The target is the UPF0102 protein PEL8287_01013, from Alphaproteobacteria.

Target sequence: MSKPDEKGCAPPDRAQRHEAGQRAYLSGDSAERSVAAEYFKRGCTVLETRWRGHGGEIDLIIRDGPVYVFCEVKKARNFDVAMTRLRPAQMRRIHAAAEEFLGTTKSGSLSEVRFDLAIMDGQGRIEILENAFGHF

Starting minibinder sequence: GPSEKLARLTREQGELLAKEKVDEKAIKRVALEMAKEVEKISGTELATELKKLLVQLMMTDDPKVKEKIRKGFEKQLDVTAREMAQ

Computed backbone of the complex, before any changes:
């Protein structure tokens, strides 16, 4: 394990992330695991899975370079089915939970953020709509 | 064919966006159909922009943000028309 990367104040260190991420991968939630793996292939770090704030839960919290990515995962055979499962109240709760999570980090509100929607179909294909929830 | 269907959807969306009385339900329906047809013809990149606008329109209640999103759809009509001309 590289020592210099361990001293970063944000995101959390690798050991803390591994425990949370490991549980999601081991739980058998194939959509969230597959999307987490897709972000990993893109060079991102998965920081949290099913992170709970007071007002909501976030499916995946990811670091993409300097950017915190808050991702909602939908398993649906296509985009139009995925759309039937989106609710404004859920998205408001995700935004509130994201603010709460950022409050636990050193950079807080100075952080760059992105709110993604990831859709996985029945064939395992993943489409990521980056910043799909950014303008509520 | 897919090109013909996309052309009809593009014209319909243009008419919906030009109306003084906004029919948001119809705009959303046509945007979804357009995203599907664009993806078949031009691939993921252009379809992704339409899908993002559609998600944003569904998830906001702010009329000023909705108007900005509708202008985004208007801009995408020009982009889609250019893709069909190629």
């Amino acid at each position: 394990m590289s020592k210099p990367d361990e001293k970063g104040c944000a995101p959390p260190d690798r050991a803390q992330r591994h425990e949370a991420g490991q549980r999601a991968y081991l739980s058998g939630d194939s959509a969230e695991r597959s999307v987490a793996a897709e972000y990993f292939k893109r060079g991102c770090t998965v920081l949290e899975t099913r992170w709970r704030g007071h007002g909501g839960e976030i499916d995946l919290i990811i670091r993409d370079g300097p950017v915190y990515v808050f991702c909602e995962v939908k398993k649906a055979r296509n985009f139009d089915v995925a759309m039937t499962r989106l609710r404004p109240a859920q998205m408001r709760r995700i935004h509130a939970a994201a603010e709460e999570f950022l409050g636990t980090t050193k950079s807080g509100s100075l952080s760059e953020v992105r709110f993604d929607l990831a859709i996985m179909d029945g064939q395992g294909r993943i489409e990521i709509l980056e910043n799909a929830f950014g303008h509520f | 064919g897919p090109s013909e269907k996309l052309a009809r959807l593009t014209r319909e969306q243009g008419e919906l966006l030009a109306k003084e009385k906004v029919d948001e339900k119809a705009i959303k329906r046509v945007a979804l159909e357009m995203a599907k047809e664009v993806e078949k013809i031009s691939g993921t990149e252009l379809a992704t922009e339409l899908k993002k606008l559609l998600v944003q329109l569904m998830m906001t209640d702010d009329p000023k943000v909705k108007e900005k999103i509708r202008k985004g759809f208007e801009k995408q009509l020009d982009v889609t028309a250019r893709e069909m001309a190629q």

All structures and outcomes here are computed predictions, not measurements, and real binding may differ.

## Candidate 1: T48E

The binder's T48, in helix 3, rests against target L129. Is the T48E variant predicted to be a weaker or stronger partner for the target?

Prediction: Apparently neither, and the starting design is kept. The glutamate still touches L129 but sits near the target's negatively charged E127. Any repulsion between them seems to cost little.

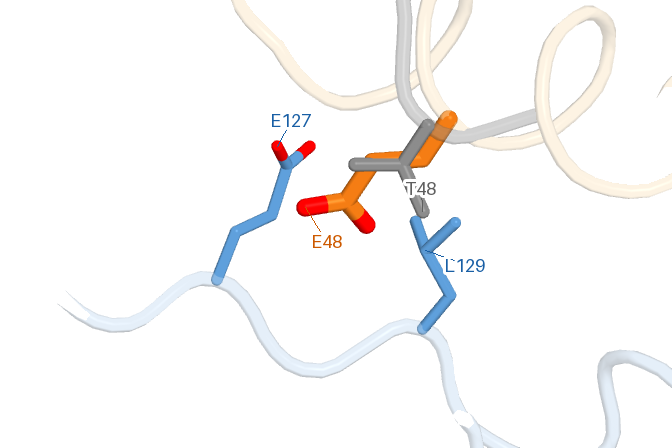
T48E beside target E127 and L129, with the old side chain in gray, the new one in orange and target residues in blue. Dashes in these pictures mark polar contacts in a single prediction; the description keeps to bonds found in a majority of the models.

## Candidate 2: M58F

M58, farther along the binder's helix 3, lies against target M83. Is M58F harmful or helpful to the complex?

Prediction: Harmful, so it is dropped. Phenylalanine also meets M83, but binder T48 loses touch with target L129. A rigid ring may fit here less comfortably than a flexible methionine.

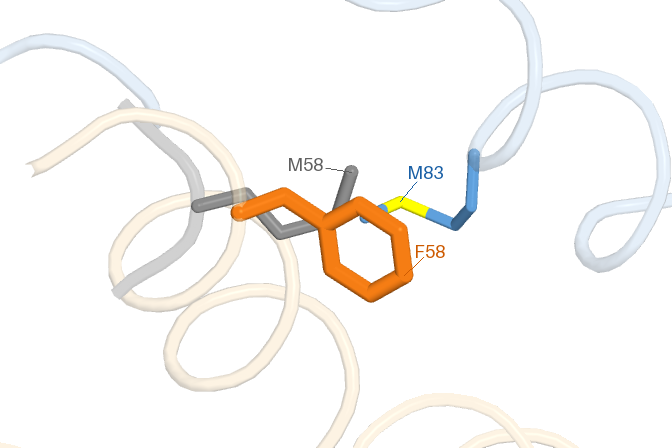
M58F next to target M83.

## Candidate 3: K51M

Binder K51, in helix 3, lies against target F79, E127 and L129 and forms a salt bridge with E127. Is K51M an upgrade over the best design so far for predicted binding?

Prediction: No, it's a large downgrade, and the binder can no longer be placed reliably on the target. Methionine is long like lysine but uncharged, which suggests that the salt bridge matters.

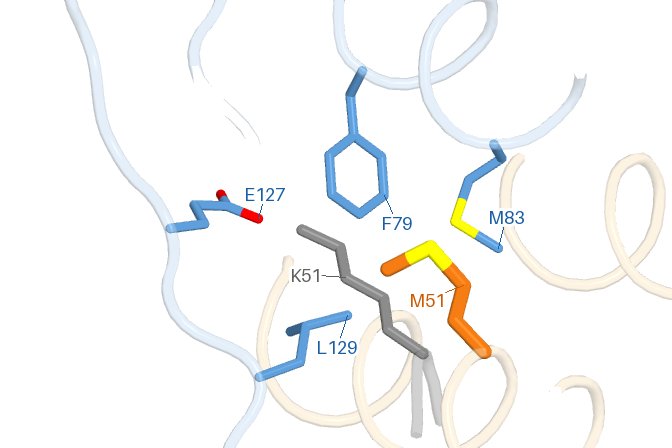
K51M with target F79, M83, E127 and L129.

## Candidate 4: V55E

V55, in the binder's helix 3, nestles among target F79, M83, L86, A132 and F133. Is the V55E variant expected to be a weaker or stronger partner?

Prediction: Far weaker, it appears, with no dependable bound arrangement. Burying a charged carboxylate among these hydrophobic side chains probably strips it of water and offers nothing in return.

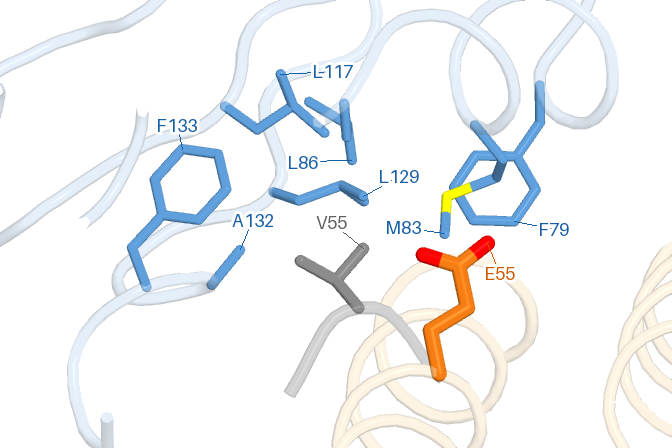
V55E laid onto the earlier design's pose, among target F79, M83, L86, A132 and F133.

## Candidate 5: K36V/K51S/K52Y

Binder K36, in helix 2, forms a salt bridge with target D80, as binder K51 does with target E127. Neighboring K52 only grazes target L129, E130 and A132. Is K36V/K51S/K52Y harmful or helpful to the complex?

Prediction: Very harmful, and the binder's position becomes uncertain. Removing the charges that pair with D80 and E127 is a plausible cause, though no single mutation can be blamed.

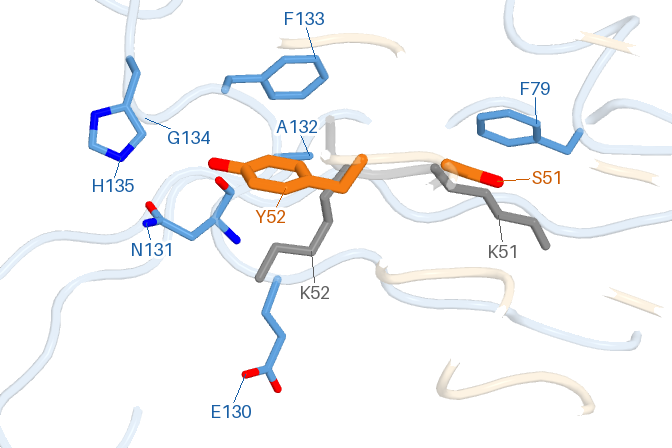
K52Y and K51S overlaid on the earlier pose, near target F79, E130, N131 and A132.

## Candidate 6: T48I

The starting design still stands, with its T48 against target L129. Is T48I an upgrade over it for predicted binding?

Prediction: No, it's a sideways move and is not kept. Isoleucine preserves the L129 contact, and binder K52 gains a hydrogen bond to the backbone of target E130. With both glutamate and isoleucine tolerated, position 48 seems to contribute little.

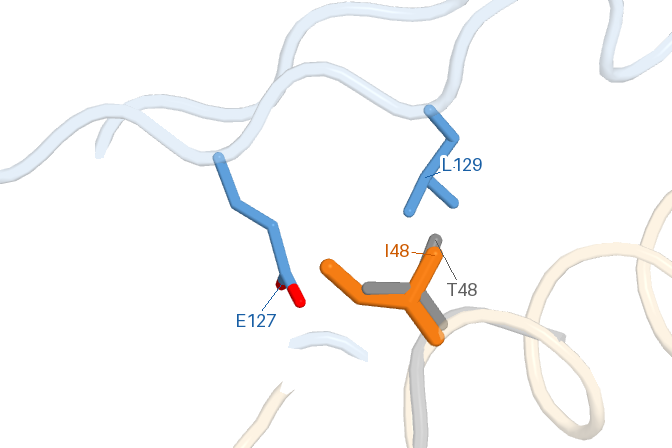
T48I beside target E127 and L129.

## Candidate 7: V55R

Binder V55 occupies the hydrophobic patch around target F79, L86 and F133. Is the V55R variant predicted to be a weaker or stronger partner?

Prediction: Much weaker, it appears, and no trustworthy complex emerges. Arginine is both charged and far longer than valine. Together with V55E, this suggests that the patch accepts neither sign of charge.

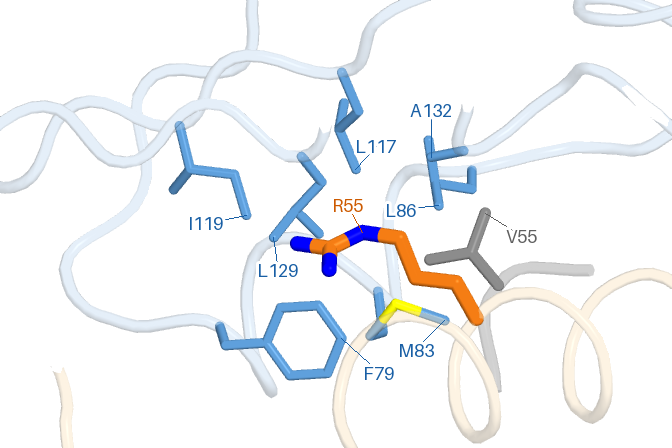
V55R superimposed on the earlier pose, with target F79, M83, L86, L117 and I119.

## Candidate 8: E39L/K52D/V55F

Binder E39, in helix 2, sits near the like-charged target E127. The binder's K52 brushes target L129, E130 and A132, while its V55 fills the hydrophobic patch. Is E39L/K52D/V55F harmful or helpful to the complex?

Prediction: Severely harmful, leaving no reliable contacts to inspect. Phenylalanine may be too bulky for valine's place, and aspartate may repel E130, but their effects cannot be separated from each other or from E39L.

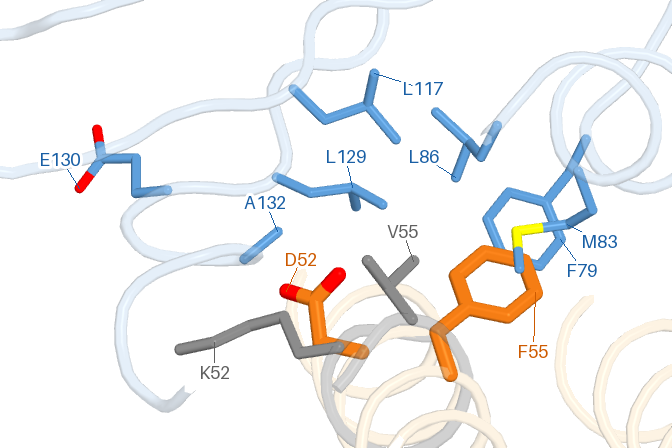
V55F and K52D laid onto the earlier pose, near target F79, L86, L129 and E130.

## Candidate 9: E39A/Q56M/M59W

Binder E39 lies near target E127. In the binder's helix 3, Q56 touches target A132, and M59 meets target R87, P88, M91 and F136. Is E39A/Q56M/M59W an upgrade over the best design so far for predicted binding?

Prediction: No, it's a downgrade. The alanine makes no lasting contact, the new methionine reaches F136, and the tryptophan keeps only M91 and F136. The salt bridge from binder K36 to target D80 also disappears. These losses may outweigh any relief of repulsion at E127.

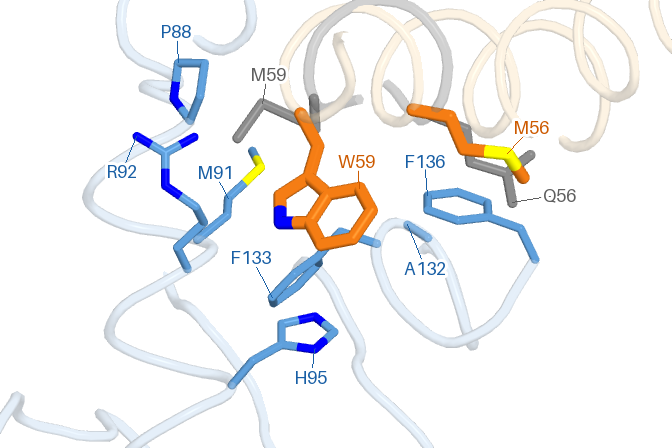
M59W and Q56M with target P88, M91, A132 and F136.

## Candidate 10: A35R

A35, in the binder's helix 2, has no consistent contact with the target. Is the A35R variant expected to be a weaker or stronger partner?

Prediction: Stronger, it appears, and this becomes the best design so far. Arginine lies along target F79 and M83 and forms a salt bridge with target D80. Binder E39 now touches target N78 and hydrogen-bonds to the F79 backbone, away from target E127. A long side chain with a positive tip probably suits this spot, where hydrophobic residues adjoin an acidic one.

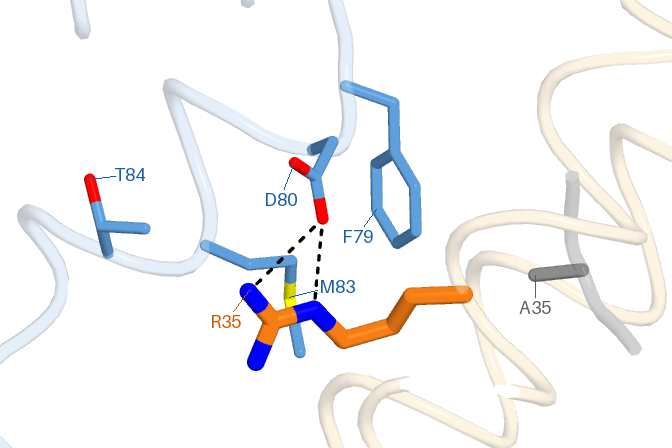
A35R with target F79, D80, M83 and T84, the old binder laid onto the new pose.

## Candidate 11: L32F/R35Q/K51R

Binder L32, in helix 2, now only skims target D80. The binder's R35 and K51 both touch target F79 and pair with target D80 and E127, respectively. Is L32F/R35Q/K51R harmful or helpful to the complex?

Prediction: Harmful. The phenylalanine reaches target M83 and T84, and the new arginine keeps the E127 salt bridge. Glutamine retains packing but cannot form a salt bridge with D80, and binder E39 loses its hold on target N78 and the F79 backbone. Those polar losses may explain the decline, although no mutation is tested alone.

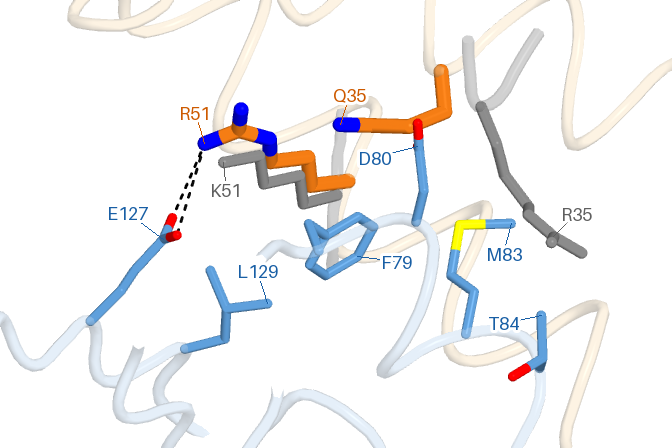
R35Q and K51R with target F79, D80, M83 and E127.

## Candidate 12: Q56R

In the A35R design, binder Q56 makes only glancing contact with target N131 and A132. Is Q56R an upgrade over that design for predicted binding?

Prediction: No, it's a steep downgrade. Arginine hydrogen-bonds to the N131 backbone and touches target F136. However, binder R35 leaves target M83, and binder E39 loses target N78 and its bond to the target's F79 backbone. Accommodating this particular side chain may unsettle helix 2.

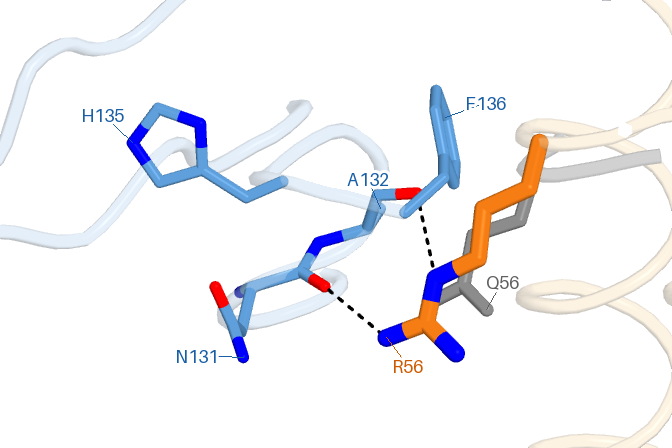
Q56R near target N131, A132, H135 and F136.

## Candidate 13: A47S

A47, in the binder's helix 3, makes no regular contact with the target. Is the A47S variant predicted to be a weaker or stronger partner?

Prediction: Weaker, it appears. Serine makes none either, yet the binder shifts, and its R35 and E39 lose the same contacts as with Q56R. The effect is presumably indirect, perhaps because serine favors a helix less than alanine does.

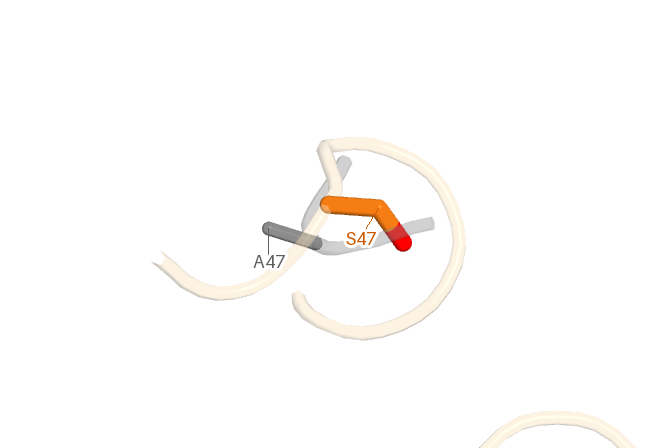
A47S, with no target residue close enough to be drawn.

## Candidate 14: M58L

Binder M58 now rests against target M83 and L86. Is M58L harmful or helpful to the complex?

Prediction: Very harmful, so the A35R design stays. Leucine keeps M83 but not L86. The binder's E39 and K51 also lose contacts around target F79, and its K28 comes near the like-charged target R87. As with M58F, hydrophobicity alone seems insufficient, and methionine's slender, unbranched shape may matter.

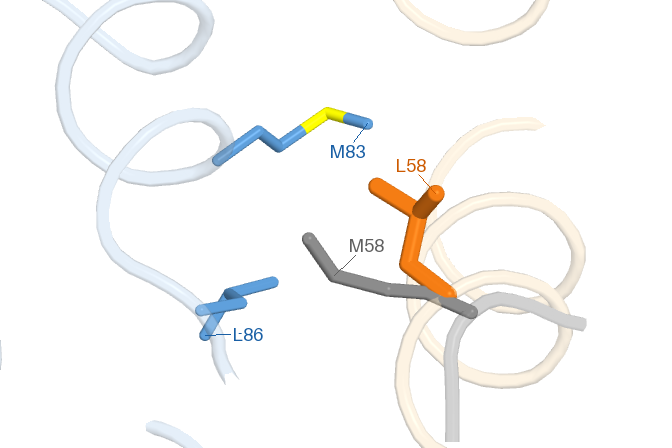
M58L against target M83 and L86.

## Candidate 15: T10I/M59F/D62E

Binder M59 now touches target P88 and M91. Neither the binder's T10, in helix 1, nor its D62, in a loop, steadily engages the target. Is T10I/M59F/D62E an upgrade over the best design so far for predicted binding?

Prediction: Yes, it's an upgrade, and all three mutations are carried forward. Phenylalanine spreads across target L86, R87, P88 and M91, while binder R35 adds a hydrogen bond to the backbone of target D80. The other new residues stay off the interface, so the ring's broader packing is a plausible explanation, though no variant isolates it.

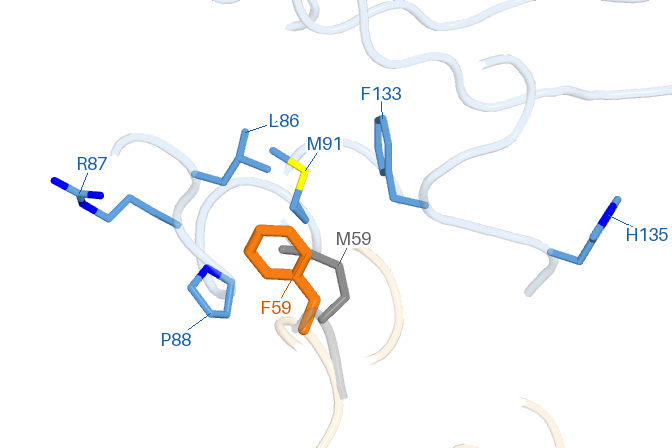
M59F among target L86, R87, P88 and M91.

## Candidate 16: E39L/V55Y/M58Y

Binder E39 now touches target N78 and F79 and hydrogen-bonds to the target backbone at F79 and D80. Binder V55 meets target F79, L86 and A132, and binder M58 meets target M83. Is the E39L/V55Y/M58Y variant expected to be a weaker or stronger partner?

Prediction: Far weaker, it appears, with no credible placement on the target. Leucine's side chain cannot make glutamate's hydrogen bonds, and the tyrosines probably crowd the hydrophobic center. Any or all could be responsible.

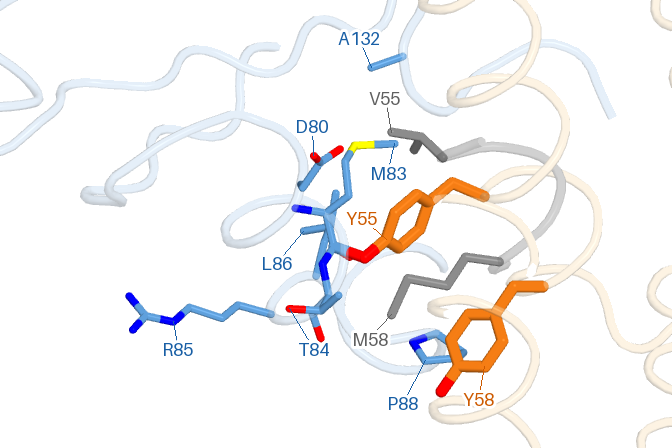
V55Y and M58Y overlaid on the earlier pose, near target M83, T84, L86 and A132.

## Candidate 17: Q56K

Binder Q56 still only brushes target N131 and A132. Is Q56K harmful or helpful to the complex?

Prediction: Helpful, and it is kept. Lysine hydrogen-bonds to the target backbone at N131 and G134 and lies against target F136, which binder I69 now also touches. Binder F59 gives up target L86 and R87, but the helix 2 contacts survive. Lysine's compact tip may fit this loop better than arginine's broad one, although Q56R was tried before T10I/M59F/D62E was added.

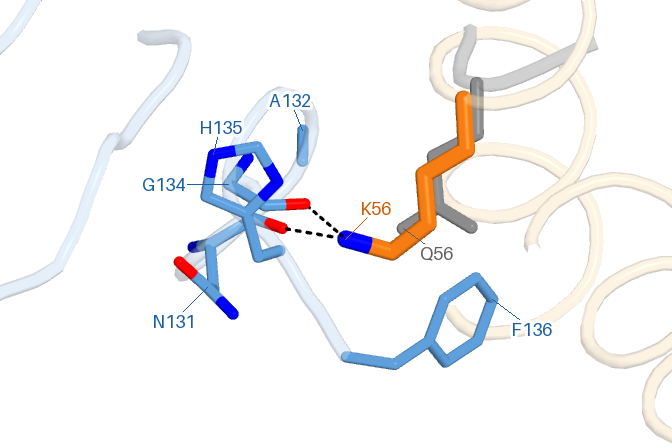
Q56K with target N131, G134 and F136.

## Candidate 18: K51Y

Binder K51 still lies across target F79 and L129 and pairs with target E127. Is K51Y an upgrade over the best design so far for predicted binding?

Prediction: No, it's a major downgrade and is discarded. How the partners would meet becomes unclear. Tyrosine adds bulk and, like methionine, removes the positive charge, again pointing to the salt bridge.

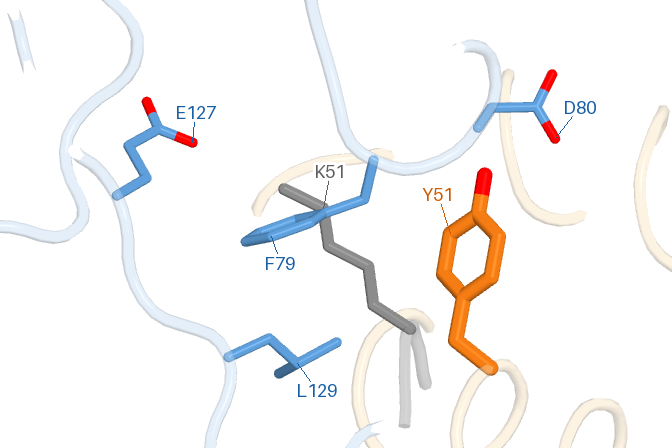
K51Y with target F79, D80, E127 and L129.

## What the predictions favor

The best design overall carries T10I/A35R/Q56K/M59F/D62E and is predicted to be a far better partner than the starting design.

Final sequence: GPSEKLARLIREQGELLAKEKVDEKAIKRVALEMRKEVEKISGTELATELKKLLVKLMFTDEPKVKEKIRKGFEKQLDVTAREMAQ

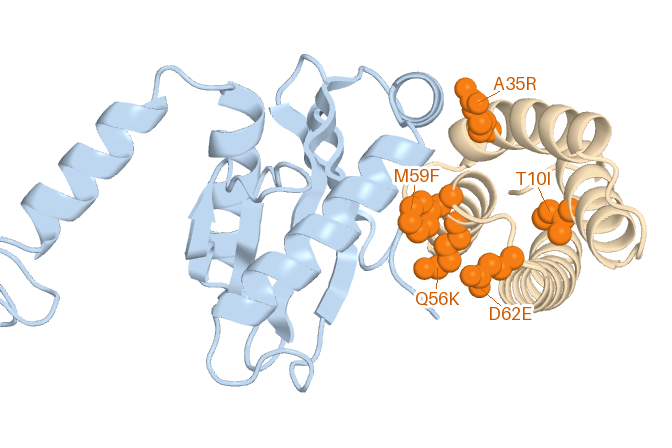
The whole final complex, with the target in pale blue, the binder in pale orange and side chains that differ from the start as orange spheres.

The predictions favor a closely fitted hydrophobic center on the binder's helix 3. L54 and a small V55 cover target F79, with the valine also reaching target L86, A132 and F133. A flexible methionine at binder position 58 suits target M83 and L86. Phenylalanine at 59, which ends up against target M91, R92 and H95, belongs to a favored combination, whereas tryptophan appears in a disfavored one.

Around that center, they favor long, positive side chains: binder R35 and K36 facing target D80, binder K51 facing target E127, and lysine rather than arginine at 56, along the target loop from N131 to F136. Binder E39's hydrogen bonds to the target backbone also seem worth preserving, since losing its bond to F79 repeatedly accompanies poorer outcomes.

Binder position 48 looks tolerant. The predictions argue against a charge, and probably an aromatic ring, at 55, an uncharged residue at 51, leucine or phenylalanine at 58, and serine at 47. They also disfavor new contacts that come at the expense of helix 2's hold on target F79 and D80.